The target is a bacterial glyoxalase.

Target sequence: MEDPKDKAEKSTSPIDTTPKVTGIGGIFFFSDNPQETKEWYAKNLGLETNEWGSTFESRDVNKPDEINYLQWSLFKKGSEYFSPSKKDFMINYRVQNIEGLVDKLKQNGVTILDSITSYDYGKFVHIMDAEGNKIELWEPC

Starting minibinder sequence: EEEEDEDRKILEKGGKNEDDDFKMRLIFLQLFAFTGKNYEKLLAILKDILEELEDSSHHHHHSSESHKEILDMAVKFIKRVKERM

Here is the predicted structure of the unmutated complex.
């Protein structure tokens, strides 16, 4: 007969599919001069930058074998990418089960700006929060 | 009245800029590259993205300044991918 403890461990082991945010995947903000601002951060704060911005690495406390990436990037002021938000920034939240999360958001009446777009490198969707911030939701592959 | 409906449709699309969408795709492809080991697959995906960008540009005939910035970023990304191969 199987040990009940073994069944419980097996049933809870492989994959957590709860739709939720698992971290911050991106911090994006406007700059009048992205190249000069990038250089300021590199010079004064020691940020390691390239043509895309800067990438931070971290590990989830509960998943220490996985590296999570956070992209820091500047957009030229005037870009429409944050539209319809009037804010000068946008946060990308890393999520799991983006389809289930969108279903929950629809049921709660959250404004969803587009459809889930699936690429080889991840799935993306955009929403508005209650204060008019645009949010990018990202499920990495 | 109908103008209000069109204004609403424009606002609903205002969160999408095709050039900025391609920029973000290239940024996140770079993040994917940090986790992946198959640089030939990454190069193939990048080439597909660039073909989509060029097709879009030909259909729209819009301002080329954002287009040039995205192409410059893509050329630099191609260089980095090839250097890792």
């Amino acid at each position: 007969m199987e040990d009940p403890k073994d069944k419980a461990e097996k049933s809870t082991s492989p994959i957590d599919t709860t739709p939720k945010v698992t971290g911050i995947g991106g911090i994006f903000f406007f700059s009048d001069n992205p190249q000069e601002t990038k250089e300021w951060y590199a010079k004064n704060l020691g940020l390691e930058t390239n043509e895309w911005g800067s990438t931070f690495e971290s590990r989830d406390v509960n998943k220490p074998d996985e590296i999570n990436y956070l992209q820091w990037s500047l957009f030229k002021k005037g870009s429409e990418y944050f539209s319809p938000s009037k804010k000068d920034f946008m946060i990308n939240y890393r999520v799991q089960n983006i389809e289930g999360l969108v279903d929950k958001l629809k049921q709660n009446g959250v404004t969803i700006l587009d459809s889930i777009t699936s690429y080889d490198y991840g799935k993306f969707v955009h929403i508005m929060d209650a204060e008019g911030n645009k949010i990018e939701l990202w499920e990495p592959c | 009245e109908e103008e209000e409906d069109e204004d609403r449709k424009i606002l609903e699309k205002g969160g999408k800029n095709e050039d900025d969408d391609f920029k973000m795709r290239l940024i996140f492809l770079q993040l994917f590259a940090f986790t992946g080991k198959n640089y030939e697959k990454l190069l193939a995906i990048l080439k597909d993205i660039l073909e989509e960008l060029e097709d879009s540009s030909h259909h729209h005939h819009h301002s080329s300044e954002s287009h040039k910035e995205i192409l410059d970023m893509a050329v630099k990304f191609i260089k980095r991918v090839k250097e890792r191969m």

All structures and binding effects described here are computed predictions, and none has been measured.

The G15F + A74S variant is predicted to bind more weakly than its parent, the starting design. Binder G15, in helix 1, only grazes target E80, and binder A74, in helix 3, only grazes target W52. The variant cannot be placed reliably on the target, so neither swap can be singled out, and both are dropped.

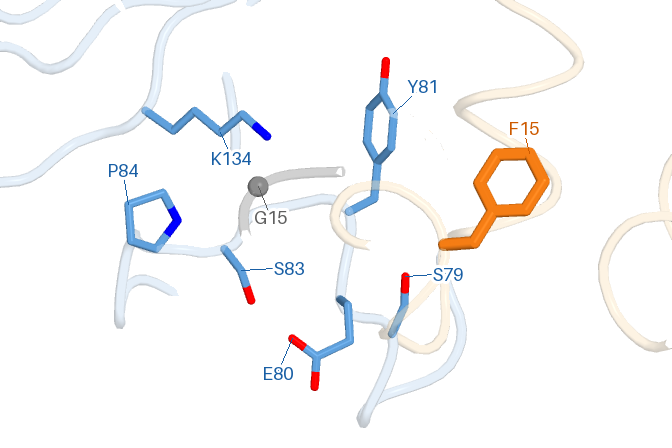
G15F laid onto the parent's pose near target S79, E80 and Y81, with the old side chain gray, the new one orange and target residues blue. These views use one predicted model apiece and draw its polar contacts as dashes; only those that persist from model to model count as bonds in the text.

Set against the parent, L26W + Q30M is far worse in predicted binding. Both helix 1 residues originally rest on target W52, and binder Q30 also hydrogen-bonds to target N50 and W52. The variant's pose is uncertain. Tryptophan may crowd the site, or methionine may fail to replace the amide's hydrogen bonds, but the pair does not separate these possibilities.

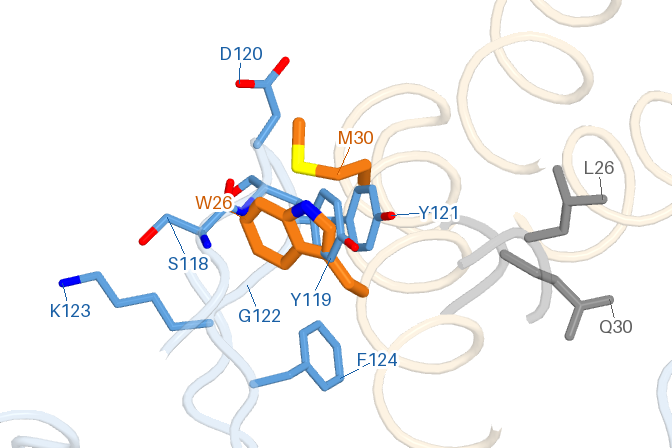
L26W + Q30M laid onto the parent's pose, with target residues S118 to F124 drawn.

When introduced into this binder, K16Q + M24H improves predicted binding. In helix 1, K16 has no lasting contact, whereas Q16 lies against target S79. Binder M24 packs on target F28, F75 and Y81; H24 keeps Y81, reaches F124 and E136, and hydrogen-bonds to E136. A polar ring plausibly suits a site that mixes aromatic residues with a carboxylate, though the credit belongs to the pair. Binder R25 and K76 lose contact with target Y121 and E51, respectively. This variant becomes the parent.

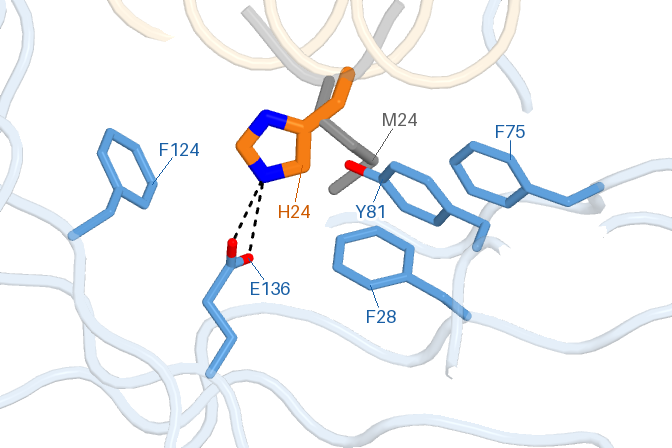
M24H with target F28, F75, Y81, F124 and E136.

With F28G, predicted affinity falls far below the parent's. Binder F28 projects from helix 1 into an aromatic pocket formed by target F28, Y121, F124 and W138. Glycine leaves nothing to fill it and also favors a helix less, which may explain why no dependable pose emerges. The phenylalanine stays.

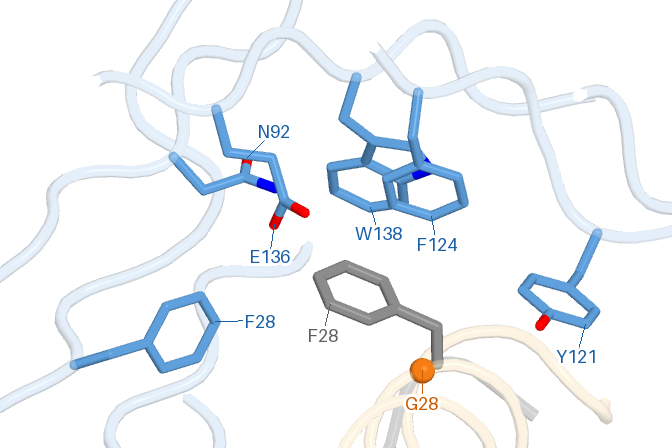
F28G laid onto the parent's pose among target F28, N92, Y121, F124, E136 and W138.

For the L26V variant, modelled binding is much weaker than the parent's. Valine still touches target W52, as leucine does, but binder I27 and Q30 no longer pack on that ring, and binder N17 loses a hydrogen bond to the backbone of target Y81. New contacts from binder K23, Q30 and F34 do not compensate. The shorter, beta-branched side chain may alter how helix 1 sits against W52, and leucine is kept.

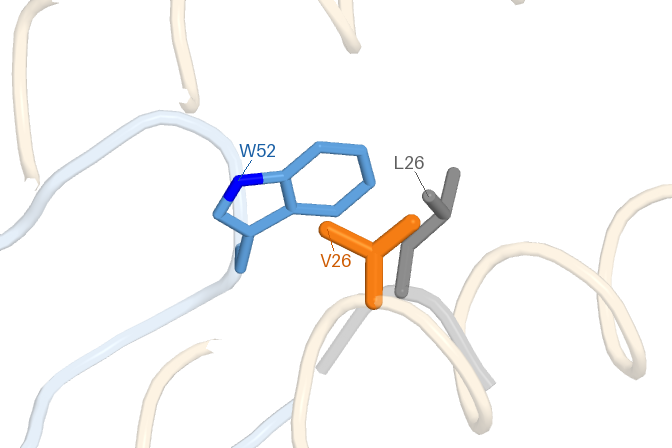
L26V beside target W52.

Compared with the parent, Q30L is predicted to be worse. Binder Q30 here packs on target W52 and hydrogen-bonds to target Q71; leucine preserves only the packing. Although binder R25 and F34 gain contacts elsewhere, the result suggests that this position needs a polar tip as well as a nonpolar stem. The swap is not kept.

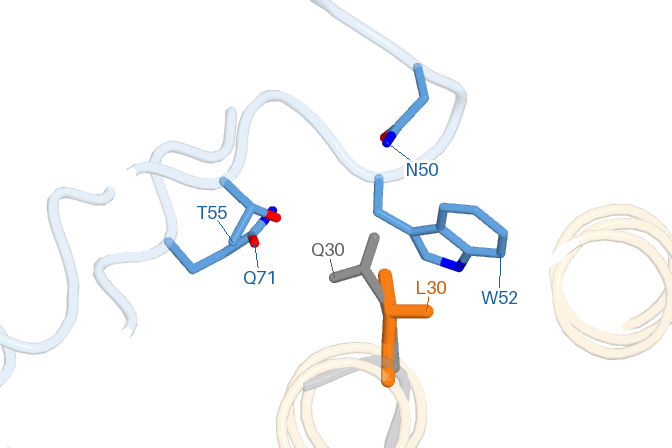
Q30L with target N50, W52, T55 and Q71.

Introducing F34M has essentially no effect on predicted binding. At the end of helix 1, methionine covers target T55 and Y69 just as phenylalanine does. A flexible nonpolar chain can apparently stand in for the ring, but it offers no advantage, and the parent is unchanged.

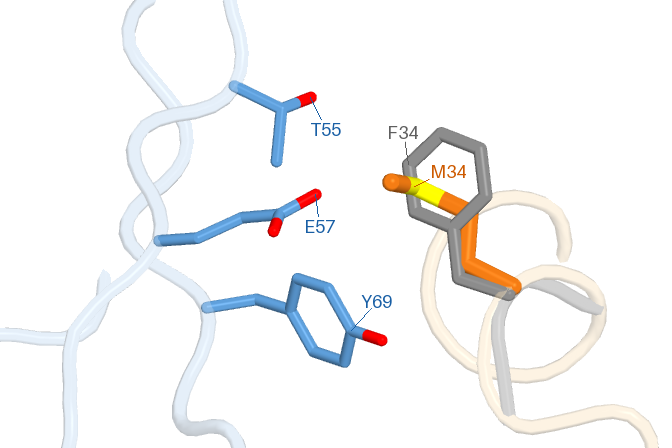
F34M with target T55, E57 and Y69.

With F77R, expected affinity is greatly diminished. Binder F77 reaches from helix 3 to pack on target W52, whereas arginine finds no stable partner. Binder N17 also loses its hydrogen bond to the backbone of target Y81. A charged, flexible chain seems a poor substitute for the nonpolar ring, so F77 remains.

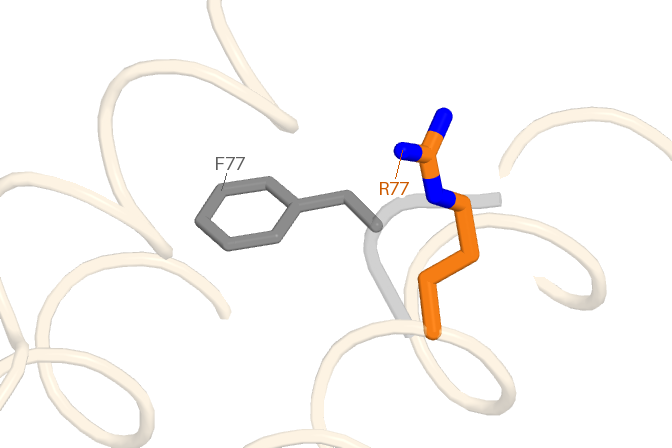
F77R, with the old binder laid onto the new pose and no target residue close enough to be drawn.

The F28Y variant is predicted to bind far more weakly than the parent. Tyrosine retains the aromatic neighbors of binder F28 and adds hydrogen bonds to target N92 and the backbone of target G25. Meanwhile binder L26 loses target W52, and contact with target E51 passes from binder M73 to K76. Accommodating the hydroxyl may displace the helix, at a cost that the new bonds do not repay. The swap is discarded.

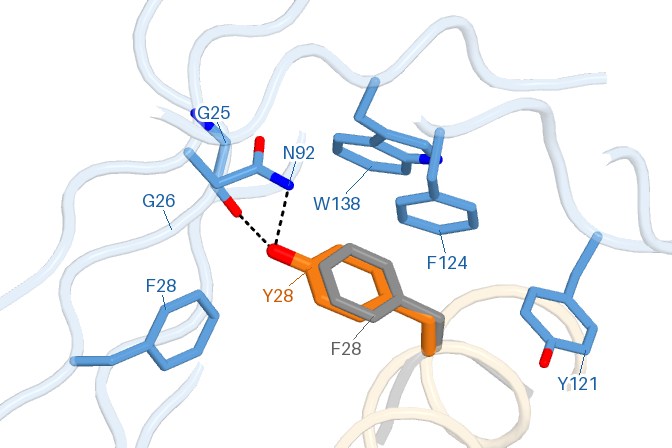
F28Y with target G25, F28, N92, Y121, F124 and W138.

Relative to the parent, Q30R is better in predicted binding. Arginine still lies against target W52, but hydrogen-bonds to target T55 where glutamine bonds to Q71. Binder I27 loses its contact with W52. Arginine's long stem can cover an indole ring while its guanidinium group donates hydrogen bonds, a combination that leucine lacks and that probably suits this site. The variant becomes the parent.

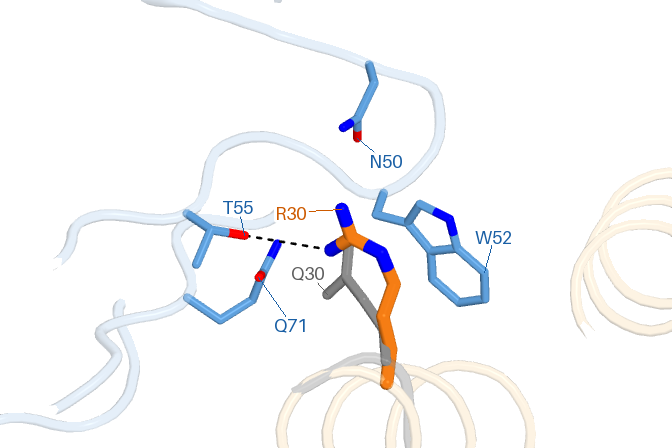
Q30R with target N50, W52, T55 and Q71.

Placed in this binder, D20W + L26V severely impairs predicted binding. In helix 1 of the parent, D20 packs on target F75 and Y81 and hydrogen-bonds to target S79, while L26 rests on target W52. The variant has no trustworthy pose. Because L26V alone is strongly unfavorable in an earlier parent, the effect of tryptophan at position 20 remains unresolved. Neither swap is retained.

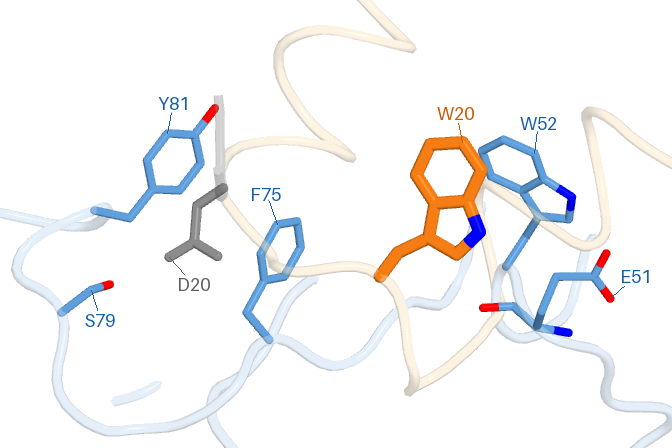
D20W laid onto the parent's pose, with target E51, W52, F75, S79 and Y81.

With N17S, predicted affinity stays near the parent's. Binder N17 hydrogen-bonds to target S79 and the backbone of target E80, while the shorter serine merely brushes S79, E80 and Y81. These bonds seem to contribute little, perhaps because water can replace them at the edge of the interface. The parent stands.

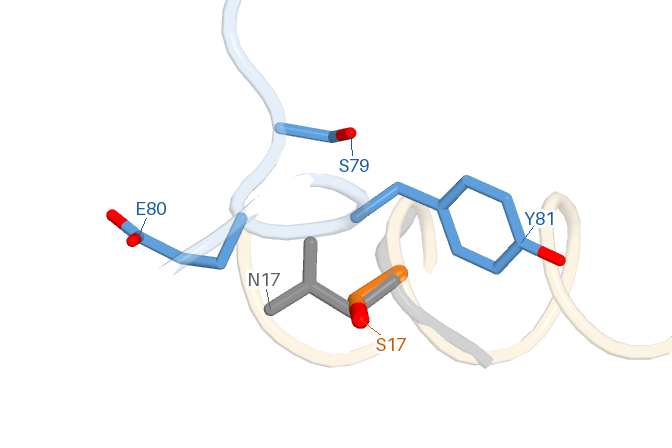
N17S with target S79, E80 and Y81.

For the R80H variant, computed binding is on par with the parent's. Binder R80, in helix 3, forms a salt bridge with target E51, and histidine makes no persistent contact in its place. The charge pair therefore appears dispensable, but removing it gains nothing, and R80 is kept.

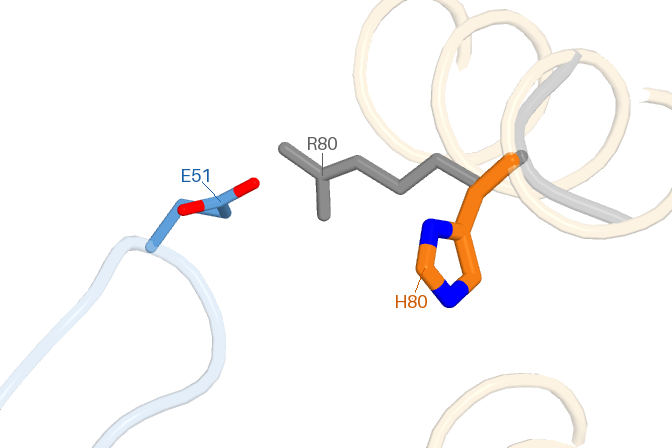
R80H near target E51.

Against the parent, F28I is worse in modelled binding. Isoleucine still meets target Y121, F124 and W138, but no longer reaches target F28 or N92. Binder H24 and I27 now touch target F28, and binder L31 shifts from target Y69 to Q71. Taken with the glycine and tyrosine variants, this suggests a pocket closely matched to phenylalanine, which is retained.

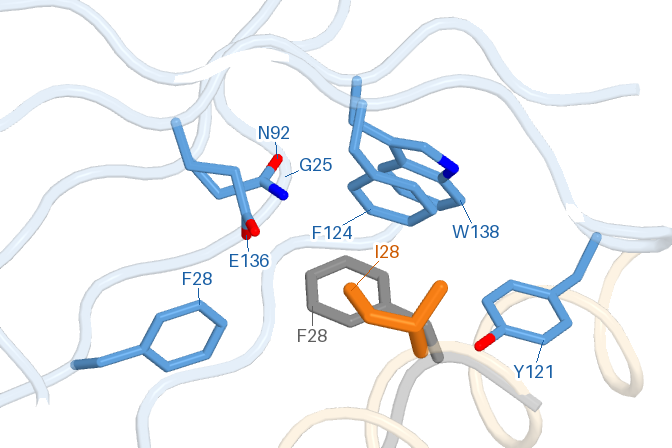
F28I with target F28, N92, Y121, F124 and W138.

When introduced together, F34Y + F77Y sharply reduces predicted binding. Binder Y34 keeps target Y69 but loses T55, and binder Y77 packs on target W52 as before. These small changes do not explain so large a loss. Either added hydroxyl could be poorly accommodated, and both swaps are set aside.

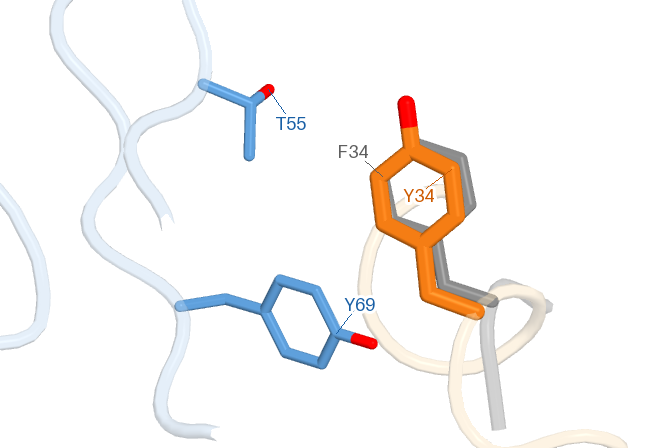
F34Y with target T55 and Y69.

With D20N, expected affinity is about the same as the parent's. Asparagine reproduces the aspartate's packing on target F75 and Y81 and its hydrogen bond to target S79, while binder Q16 and H24 gain contacts with target K76 and F75, respectively. Shape and hydrogen bonding seem to matter more here than negative charge. The parent keeps D20.

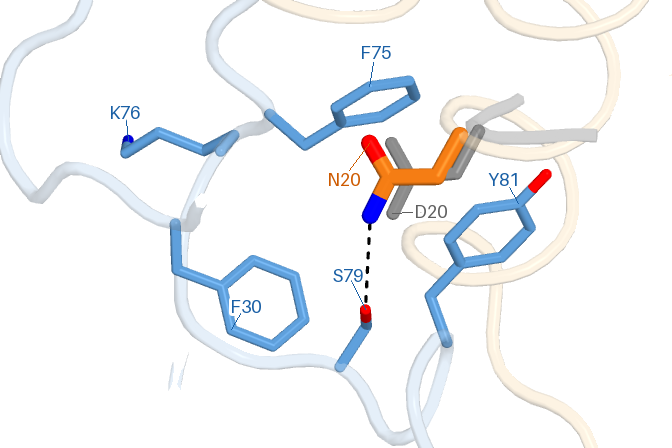
D20N with target F75, K76, S79 and Y81.

The I45N variant is predicted to bind more strongly than the parent. Binder I45, in helix 2, places a nonpolar side chain against the carboxylate of target D120, whereas asparagine hydrogen-bonds to it. Binder K37, in the preceding loop, also gains a hydrogen bond to the backbone of target C141. Giving the acidic residue a polar partner is a likely source of the gain, and this variant becomes the parent.

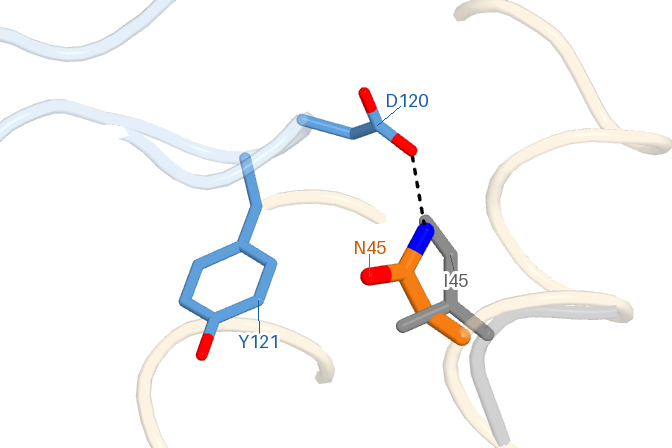
I45N with target D120 and Y121.

Compared with this new parent, D20N is again equivalent in predicted binding. Asparagine preserves the contacts with target F75, S79 and Y81 and adds a hydrogen bond to the backbone of target K76. Binder Q16, H24 and I27 gain packing, while binder N17 stops packing on target E80. The added contacts bring no clear benefit, so D20 stays.

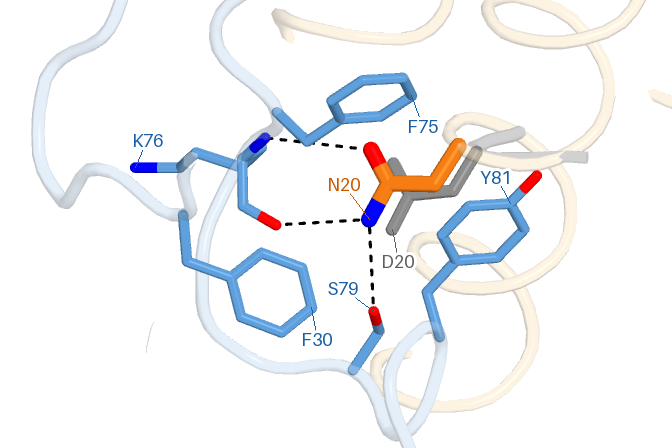
D20N in the I45N parent, with target F75, K76, S79 and Y81.

Introducing N17Y leaves predicted binding essentially unchanged. Tyrosine trades the asparagine's hydrogen bonds to target S79 and the backbone of E80 and Y81 for packing on E80 and Y81, and binder R80 regains its salt bridge with target E51. As with serine, the position appears tolerant, and the swap is not adopted.

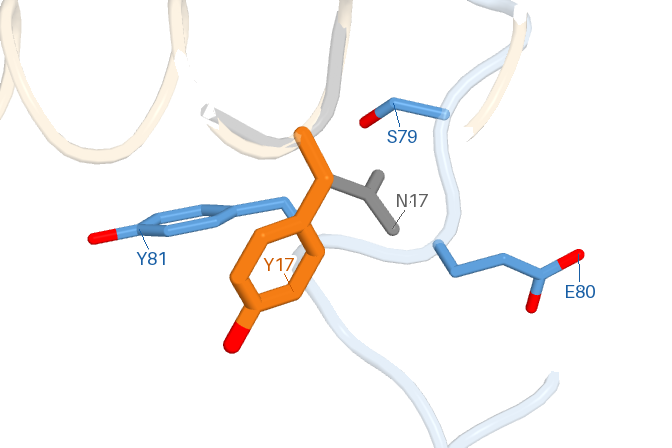
N17Y with target S79, E80 and Y81.

The best design overall carries K16Q + M24H + Q30R + I45N. It is predicted to bind far better than the starting design, and its interface is modelled with confidence.

Final minibinder sequence: EEEEDEDRKILEKGGQNEDDDFKHRLIFLRLFAFTGKNYEKLLANLKDILEELEDSSHHHHHSSESHKEILDMAVKFIKRVKERM

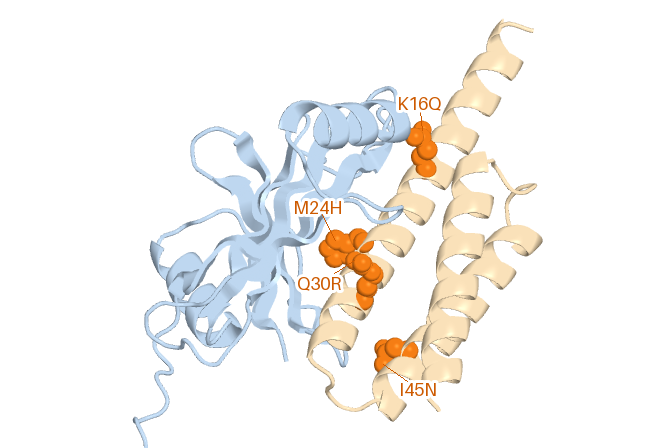
The final complex, with the target pale blue, the binder pale orange and the side chains that differ from the start shown as orange spheres.

The predictions favor a binder that covers the target's aromatic patches closely and supplies polar partners around them. Helix 1 carries most of the interface. Binder position 28 wants phenylalanine for the pocket of target F28, N92, Y121, F124 and W138, with binder L29 and F32 also lying against Y121. Target W52 is best served by leucine at binder position 26, phenylalanine at 77 and arginine at 30, which also hydrogen-bonds to target T55. At binder position 34, either phenylalanine or methionine can cover target Y69.

Among the polar sites, the predictions favor asparagine at binder position 45, facing target D120, and histidine at 24, facing target E136, although the histidine is tested only together with Q16. There is more latitude at binder position 17 (asparagine, serine or tyrosine), 20 (aspartate or asparagine) and 80 (arginine or histidine). The swaps to avoid are those that shrink or hydroxylate binder F28, shorten L26 to valine, put leucine at 30 or arginine at 77, or place tyrosine at both 34 and 77. Extra hydrogen bonds appear to help only where the packing on the target's aromatic residues is largely preserved.